Editing a minibinder against Corynebacterium tRNA adenosine deaminase

The target is a Corynebacterium tRNA adenosine deaminase. The site is mostly loops, rich in aspartate, with some leucine and methionine among the acids.

Target sequence: MWHIPTTVISMNTEEDGLSFAVTATLVEGKWQVREFEDHFSKLSTSINAVRSLRSEGPAFALLCVDDEYFVMVRPTPSRVFLFLSDAPMAVDDDFAAAVMDELDADLPDINPDDLDDIDPWPEGDFDILADLGLSEEVLSVICDDMDLDPSEQLLRIAEELGFDNDLARVVGFD

Starting binder, a helical design of 70 residues: MSAARYARLVRELLRAGSKEAAYRIFARLSLAEARRLKKLLKEELRRRGASREVRSRYRRYWKYFRRRRR

Structure prediction before any mutation:
Amino acid sequence: MWHIPTTVISMNTEEDGLSFAVTATLVEGKWQVREFEDHFSKLSTSINAVRSLRSEGPAFALLCVDDEYFVMVRPTPSRVFLFLSDAPMAVDDDFAAAVMDELDADLPDINPDDLDDIDPWPEGDFDILADLGLSEEVLSVICDDMDLDPSEQLLRIAEELGFDNDLARVVGFD
Amino acid sequence: MSAARYARLVRELLRAGSKEAAYRIFARLSLAEARRLKKLLKEELRRRGASREVRSRYRRYWKYFRRRRR
Repeated sequence: MWHIPTTVISMNTEEDGLSFAVTATLVEGKWQVREFEDHFSKLSTSINAVRSLRSEGPAFALLCVDDEYFVMVRPTPSRVFLFLSDAPMAVDDDFAAAVMDELDADLPDINPDDLDDIDPWPEGDFDILADLGLSEEVLSVICDDMDLDPSEQLLRIAEELGFDNDLARVVGFD
Repeated sequence: MSAARYARLVRELLRAGSKEAAYRIFARLSLAEARRLKKLLKEELRRRGASREVRSRYRRYWKYFRRRRR
């Protein structure tokens, strides 16, 4: 197995579709954003990334998958809260399907051949970040804005919580 | 690719009457170039005040390209 040179992994991407995985933690009123490696094959990768921080305050992950959809992952002692921006994608994408399965949500009754003609809708724990200031209503409005790509939706989420500059810097947004 | 070339491709996309016509335009480009073209198209549609239905149509054209390109 080969390794990828560090300079090839630059997230200021002119290459393929935009993918990134970050943790966000709130420590003494300040947000800390850190990128981590995720190939979007197992949900345990992001769950473990968050848990390994051993944060005493709020901690969660934001996953942008090829700029086609996003996932939010928030492990707590009682359960793992999850939010998927594009439930229809689960009929054709194994990682999105794994998120739906963890949510115990039924897959949409959609022929994969018809996905091109279907607008996304979110599924999951809409209150995932409500205690931090991202109301279910605002999250729904962000997800309904079809002018925003998933990476831009995540940036709007970060803006509502106050870490949009940190997110942009870490993932190399223009 | 030059800004003039992107501007011409945006105008071609605005005249595309189908997802297949849009696919052929995007397919001439590398993925990075196609993403830049898509962003420029989105900006132009906003500048023109395009309806939600029109913006949704072009978003679906992009989705069709991305799913077939992989």

All structures and binding effects here are computed, not measured. Each round edits the reference, meaning the best binder so far.

1. Together, p.Arg11Glu, p.Arg60Phe and p.Phe65Tyr are predicted to favor complex formation. Binder Arg60 has a salt bridge to target Asp119 and a hydrogen bond to the Asp117 backbone; phenylalanine gives these up and lies against target Asp117, Ile118 and Asp119. Binder positions 11 and 65 make no steady contact before or after, but that does not rule out their contributing. All three edits enter the reference.

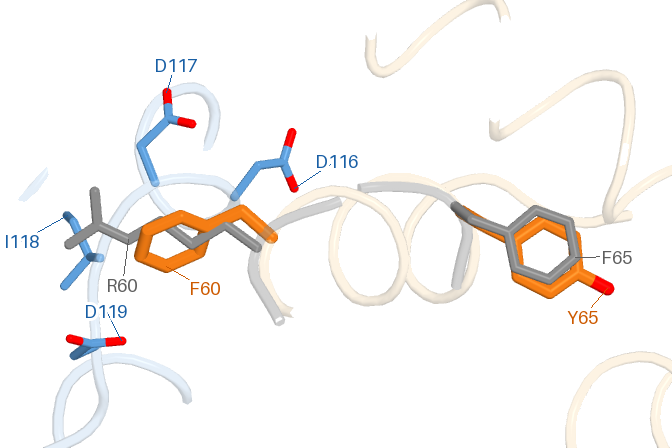
The edits p.Arg60Phe and p.Phe65Tyr with target Asp116 to Asp119, showing old side chains in gray, new ones in orange and target residues in blue. Dashes in these pictures mark polar contacts in a single prediction; the text counts only contacts that most of the models share.

2. Once p.Lys38His, p.Phe60Arg and p.Arg66Leu are in the sequence, predicted affinity is far higher. Binder His38 hydrogen-bonds to target Asp149 in place of a salt bridge, and the restored Arg60 bridges to target Asp119 again. Binder Leu66 rests against target Asp67 and Glu68, replacing salt bridges to Asp66 and Glu68. The pose also shifts, pairing binder Lys19 with target Asp117, so the gain may reflect better overall seating. This becomes the reference.

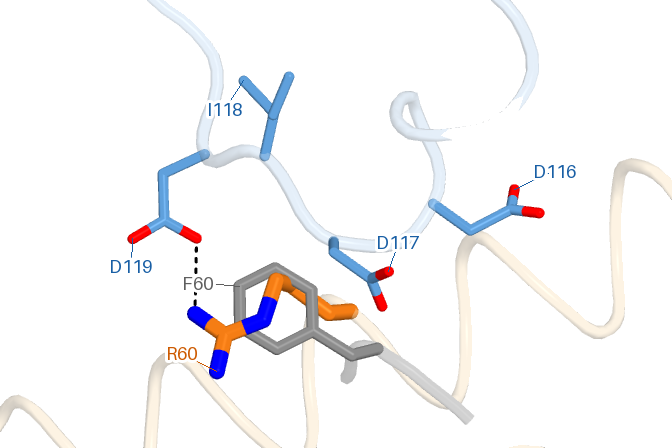
The edit p.Phe60Arg beside target Asp116 to Asp119.

3. Relative to the reference, p.His38Arg, p.Lys63Arg and p.Arg70Glu make a far poorer predicted binder. Binder Arg38 forms a salt bridge with target Asp149, while Arg63 keeps the bridge to target Asp86 but loses lysine's contact with Met89. Binder Arg35 and Arg69 lose their salt bridges too. Binder Glu70, in the terminal loop, has no steady partner, though its charge may suit this acidic site poorly. The reference stands.

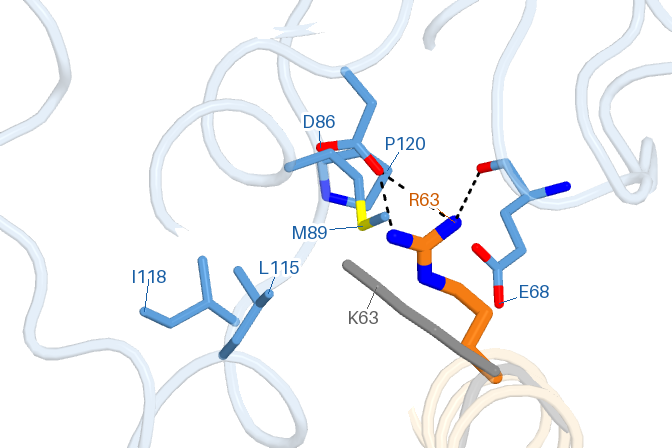
The edit p.Lys63Arg with target Asp86, Met89 and their neighbors.

4. The helix 4 edits p.Arg52Lys, p.Ser56Lys and p.Arg67Tyr are expected to strongly disfavor complex formation. In the reference, binder Arg52 bonds to target Asp144, Ser56 touches target Met146, and Arg67 bridges to target Asp92 and Asp116. The variant cannot be placed reliably, so there are no new contacts to explain the drop. Nothing is kept.

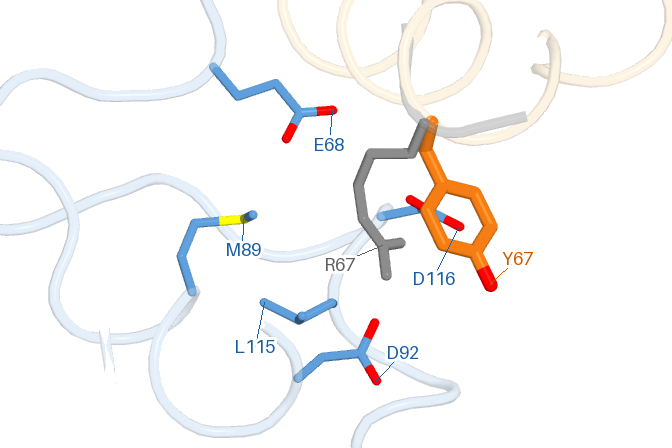
The edit p.Arg67Tyr, overlaid on the reference pose, with target Asp92, Leu115 and Asp116.

5. With p.Lys19Ile, p.Lys42Arg and p.Arg69Glu in place, modelled affinity is much lower. Binder positions 19 and 69 lose their salt bridges to target Asp117 and Asp16. The binder sits differently, with position 42 leaving target Asp147, Asp149 and Glu152 for Asp92 and Asp116. Losing charged anchors plausibly lets it move. The edits are dropped.

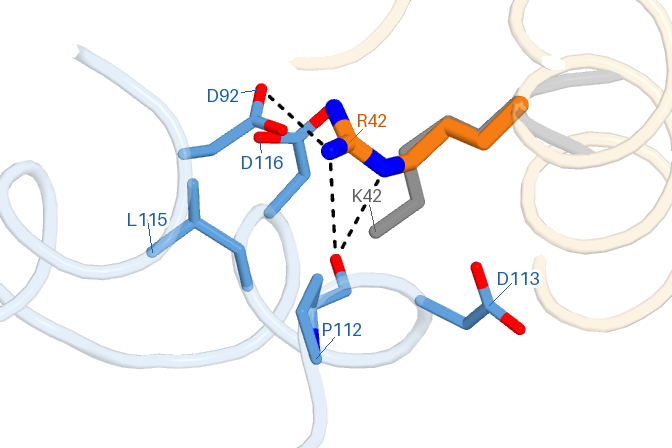
The edit p.Lys42Arg with target Asp92, Pro112 and Asp116, the old binder overlaid on the new pose.

6. Compared with the reference, p.Leu14Arg, p.Ser56Ala and p.Leu66Arg give a poorer predicted binder. Binder Arg66 touches more of the target, including Leu18 and the Asp67 backbone, but Ala56 loses target Met146 and binder Arg52 lets go of target Asp144. Binder position 14, in helix 1, has no steady target contact, so any effect there may involve the binder's own fold. The reference stays.

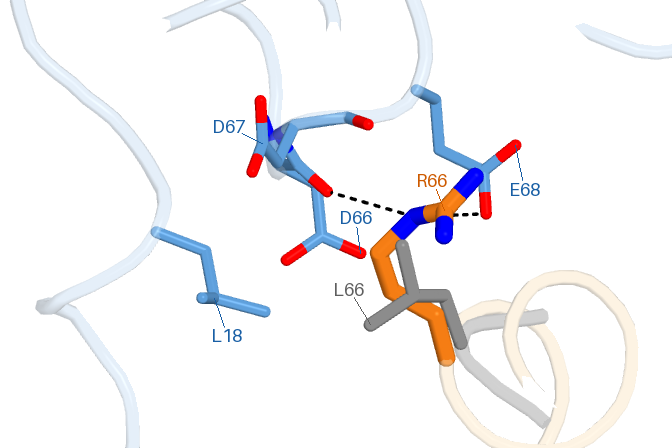
The edit p.Leu66Arg with target Leu18, Asp66, Asp67 and Glu68.

7. The pair p.Arg55Ile and p.Arg59Gln is computed to favor complex formation. On helix 4, Ile55 trades a salt bridge to target Asp147 for close contact with Met146 and Asp147. Binder Gln59 keeps a hydrogen bond to the target Leu148 backbone and adds one to Asp149, while losing Asp145 and Met146. A nonpolar side chain beside methionine is a plausible source of the gain. Both edits join the reference.

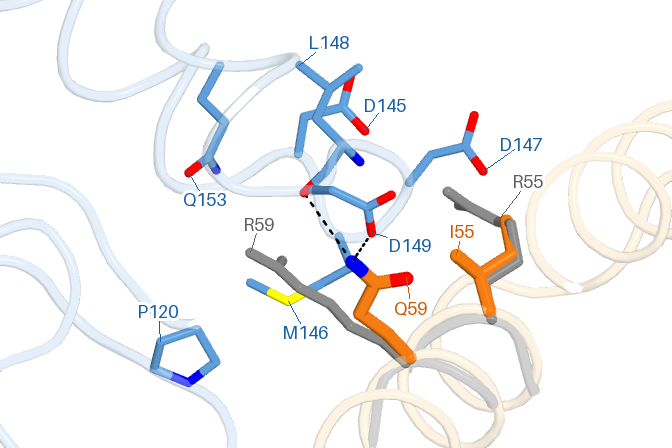
The edits p.Arg55Ile and p.Arg59Gln with target Asp145 to Asp149.

8. Once p.Leu31Asn, p.Arg35Lys and p.Arg60His are in, expected affinity is lower. On helix 3, Asn31 keeps target Asp16 but loses Leu18, and Lys35 only grazes target Leu18 and Asp67, both engaged by the arginine. Binder His60 swaps the salt bridge to target Asp119 for a hydrogen bond. Less nonpolar cover and weaker charge pairing could both matter. None is retained.

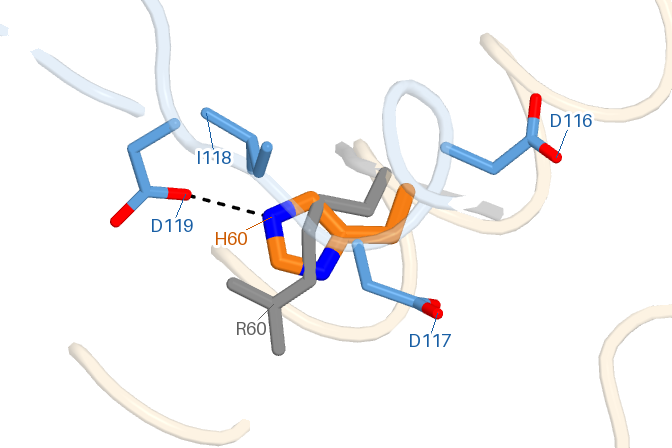
The edit p.Arg60His beside target Asp116 to Asp119.

9. Relative to the reference, p.Lys19Tyr and p.Gln59Arg yield a roughly equivalent predicted binder. Tyr19, on helix 2, replaces a salt bridge to target Asp117 with hydrogen bonds and close contact at Asp116 and Asp117. Binder Arg59 gives up glutamine's hydrogen bonds and touches target Met146. This hints that Ile55 matters more than Gln59 in round 7, unless the present edits cancel. The reference is unchanged.

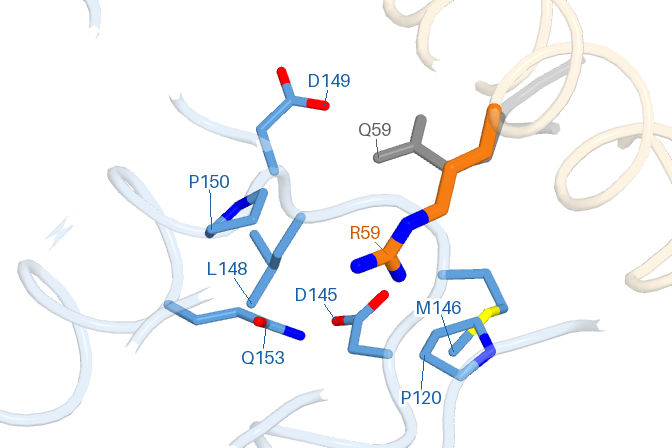
The edit p.Gln59Arg with target Met146, Leu148 and Asp149.

10. The edits p.Lys42Arg and p.Arg68Tyr are predicted to leave complex formation about the same. Binder Arg42 reproduces lysine's contacts with target Asp147, Asp149 and Glu152, and Tyr68 holds target Asp116 by a hydrogen bond instead of a salt bridge. Arg42 alone therefore seems an unlikely cause of the loss in round 5. Neither edit is carried forward.

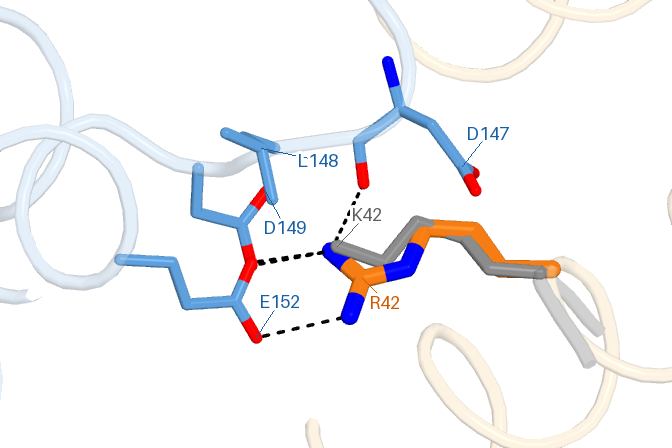
The edit p.Lys42Arg with target Asp147, Leu148, Asp149 and Glu152.

11. With p.Ser56Val, p.Arg67Lys and p.Arg68Tyr in the sequence, computed affinity is lower. Binder Val56 keeps target Met146 and reaches Asp117, Asp119 and Pro120, while binder positions 67 and 68 turn from target Asp116 toward Asp92. Binder Lys19 loses its bridge to target Asp117, and Ile55 loses target Asp147. The added contacts apparently do not repay those displaced, and the reference holds.

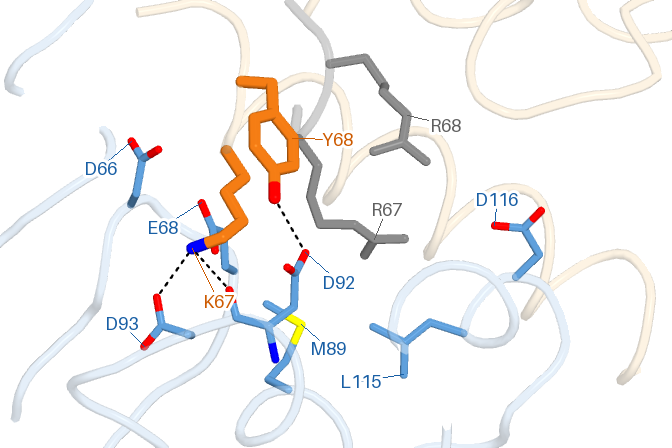
The edits p.Arg67Lys and p.Arg68Tyr with target Asp92, Asp93 and Asp116.

12. Against the reference, p.Leu31Met, p.Ser56Ile and p.Arg60Tyr make a much poorer predicted binder. Binder Leu31 originally covers target Asp16 and Leu18, Ser56 meets target Met146, and Arg60 pairs with target Asp119. No trustworthy arrangement emerges for the variant, so crowding is only a guess. The edits are discarded.

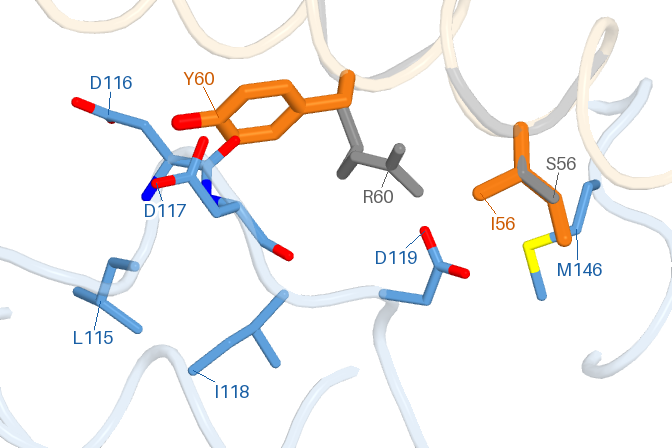
The edits p.Arg60Tyr and p.Ser56Ile, overlaid on the reference pose, with target Asp117, Asp119 and Met146.

13. As modelled, p.Arg35Asn, p.Arg67His and p.Arg69Thr leave complex formation essentially unaffected. Their positions lose salt bridges to target Asp67, Asp116 and Asp16, respectively. However, binder Asn35 still touches target Leu18, His67 hydrogen-bonds to target Glu68 and Asp92, and binder Lys39 gains a bridge to target Asp149, which may compensate. The reference remains.

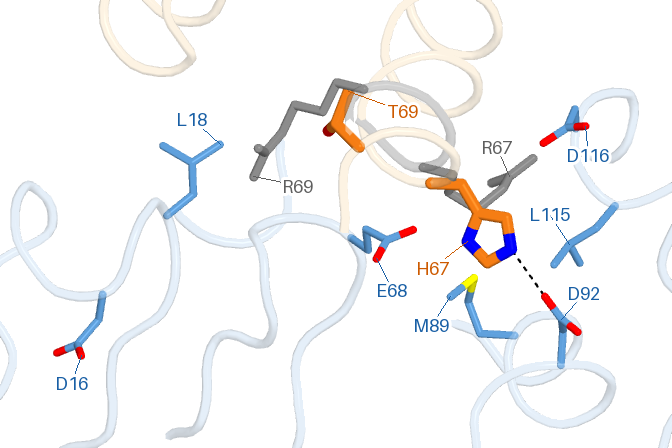
The edits p.Arg67His and p.Arg69Thr with target Asp16, Glu68, Asp92 and Asp116.

14. Once p.Arg46His and p.Ser56Ile are present, predicted affinity is lower. His46, on helix 3, exchanges a salt bridge to target Asp147 for a hydrogen bond. Binder Ile56 still touches target Met146, but binder Ile55 no longer does, and Arg52 loses target Asp144. Bulk at 56 may displace its neighbors, though the two edits cannot be separated. Neither is kept.

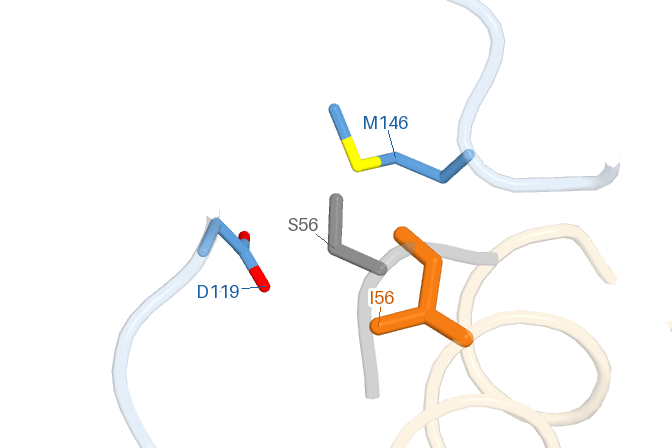
The edit p.Ser56Ile with target Asp119 and Met146.

15. Relative to the reference, p.Arg60Glu and p.Trp62Asn produce a far poorer predicted binder. Its placement is too uncertain to read contacts from. Binder Glu60 would put an acid beside target Asp117 and Asp119, suggesting repulsion. Binder Trp62 only brushes target Asp149 but may support the binder's fold. Both edits are dropped.

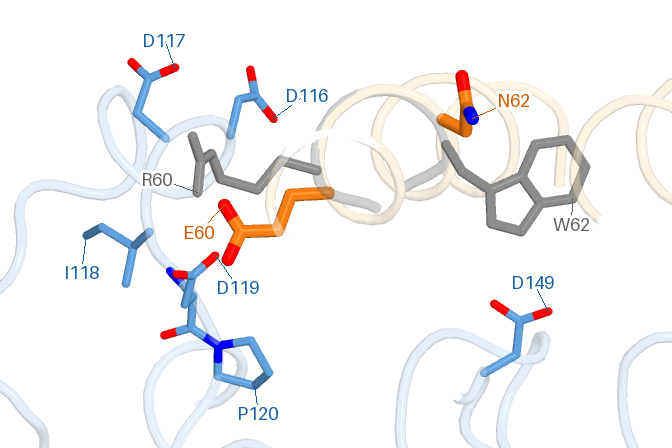
The edits p.Arg60Glu and p.Trp62Asn, overlaid on the reference pose, with target Asp117, Asp119 and Asp149.

The best design is the reference from round 7, predicted to bind far better than the start, with a confidently modelled interface. It carries p.Arg11Glu, p.Lys38His, p.Arg55Ile, p.Arg59Gln, p.Phe65Tyr and p.Arg66Leu.

Final sequence: MSAARYARLVEELLRAGSKEAAYRIFARLSLAEARRLHKLLKEELRRRGASREVISRYQRYWKYYLRRRR

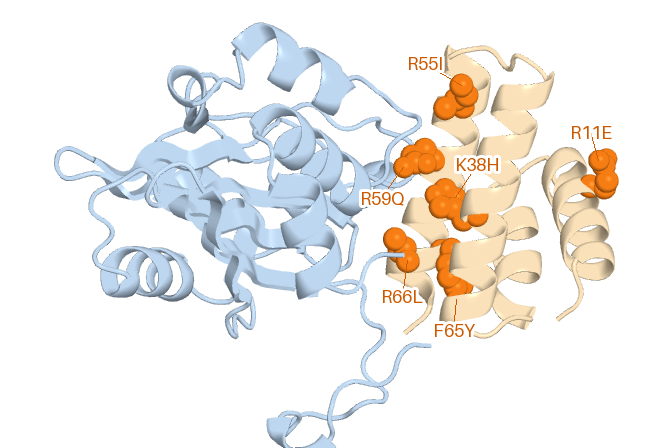
The final complex, with the target pale blue, the binder pale orange and side chains that differ from the start as orange spheres.

The predictions favor a basic binder face, carried mainly by helices 3 and 4. Binder Lys42, Arg46 and Arg52 pair with the target acids from Asp144 to Glu152, supported by hydrogen bonds from binder His38 and Gln59. Binder Lys19, Arg60, Arg67 and Arg68 meet the target's Asp116 to Asp119 loop, and Lys63 meets target Asp86. Not every salt bridge seems necessary: neutral polar replacements at binder positions 19, 35, 67, 68 and 69 appear in equivalent designs, as does arginine at 42.

They also favor aliphatic side chains in particular places: binder Leu31 at target Leu18, Ile55 at target Met146, and Leu66 along target Glu68. They argue against acids at binder positions 60, 69 and 70, and against replacing binder Ser56, since every variant that does so fares worse. Because the edits always come in groups, each of these single-position preferences remains an inference.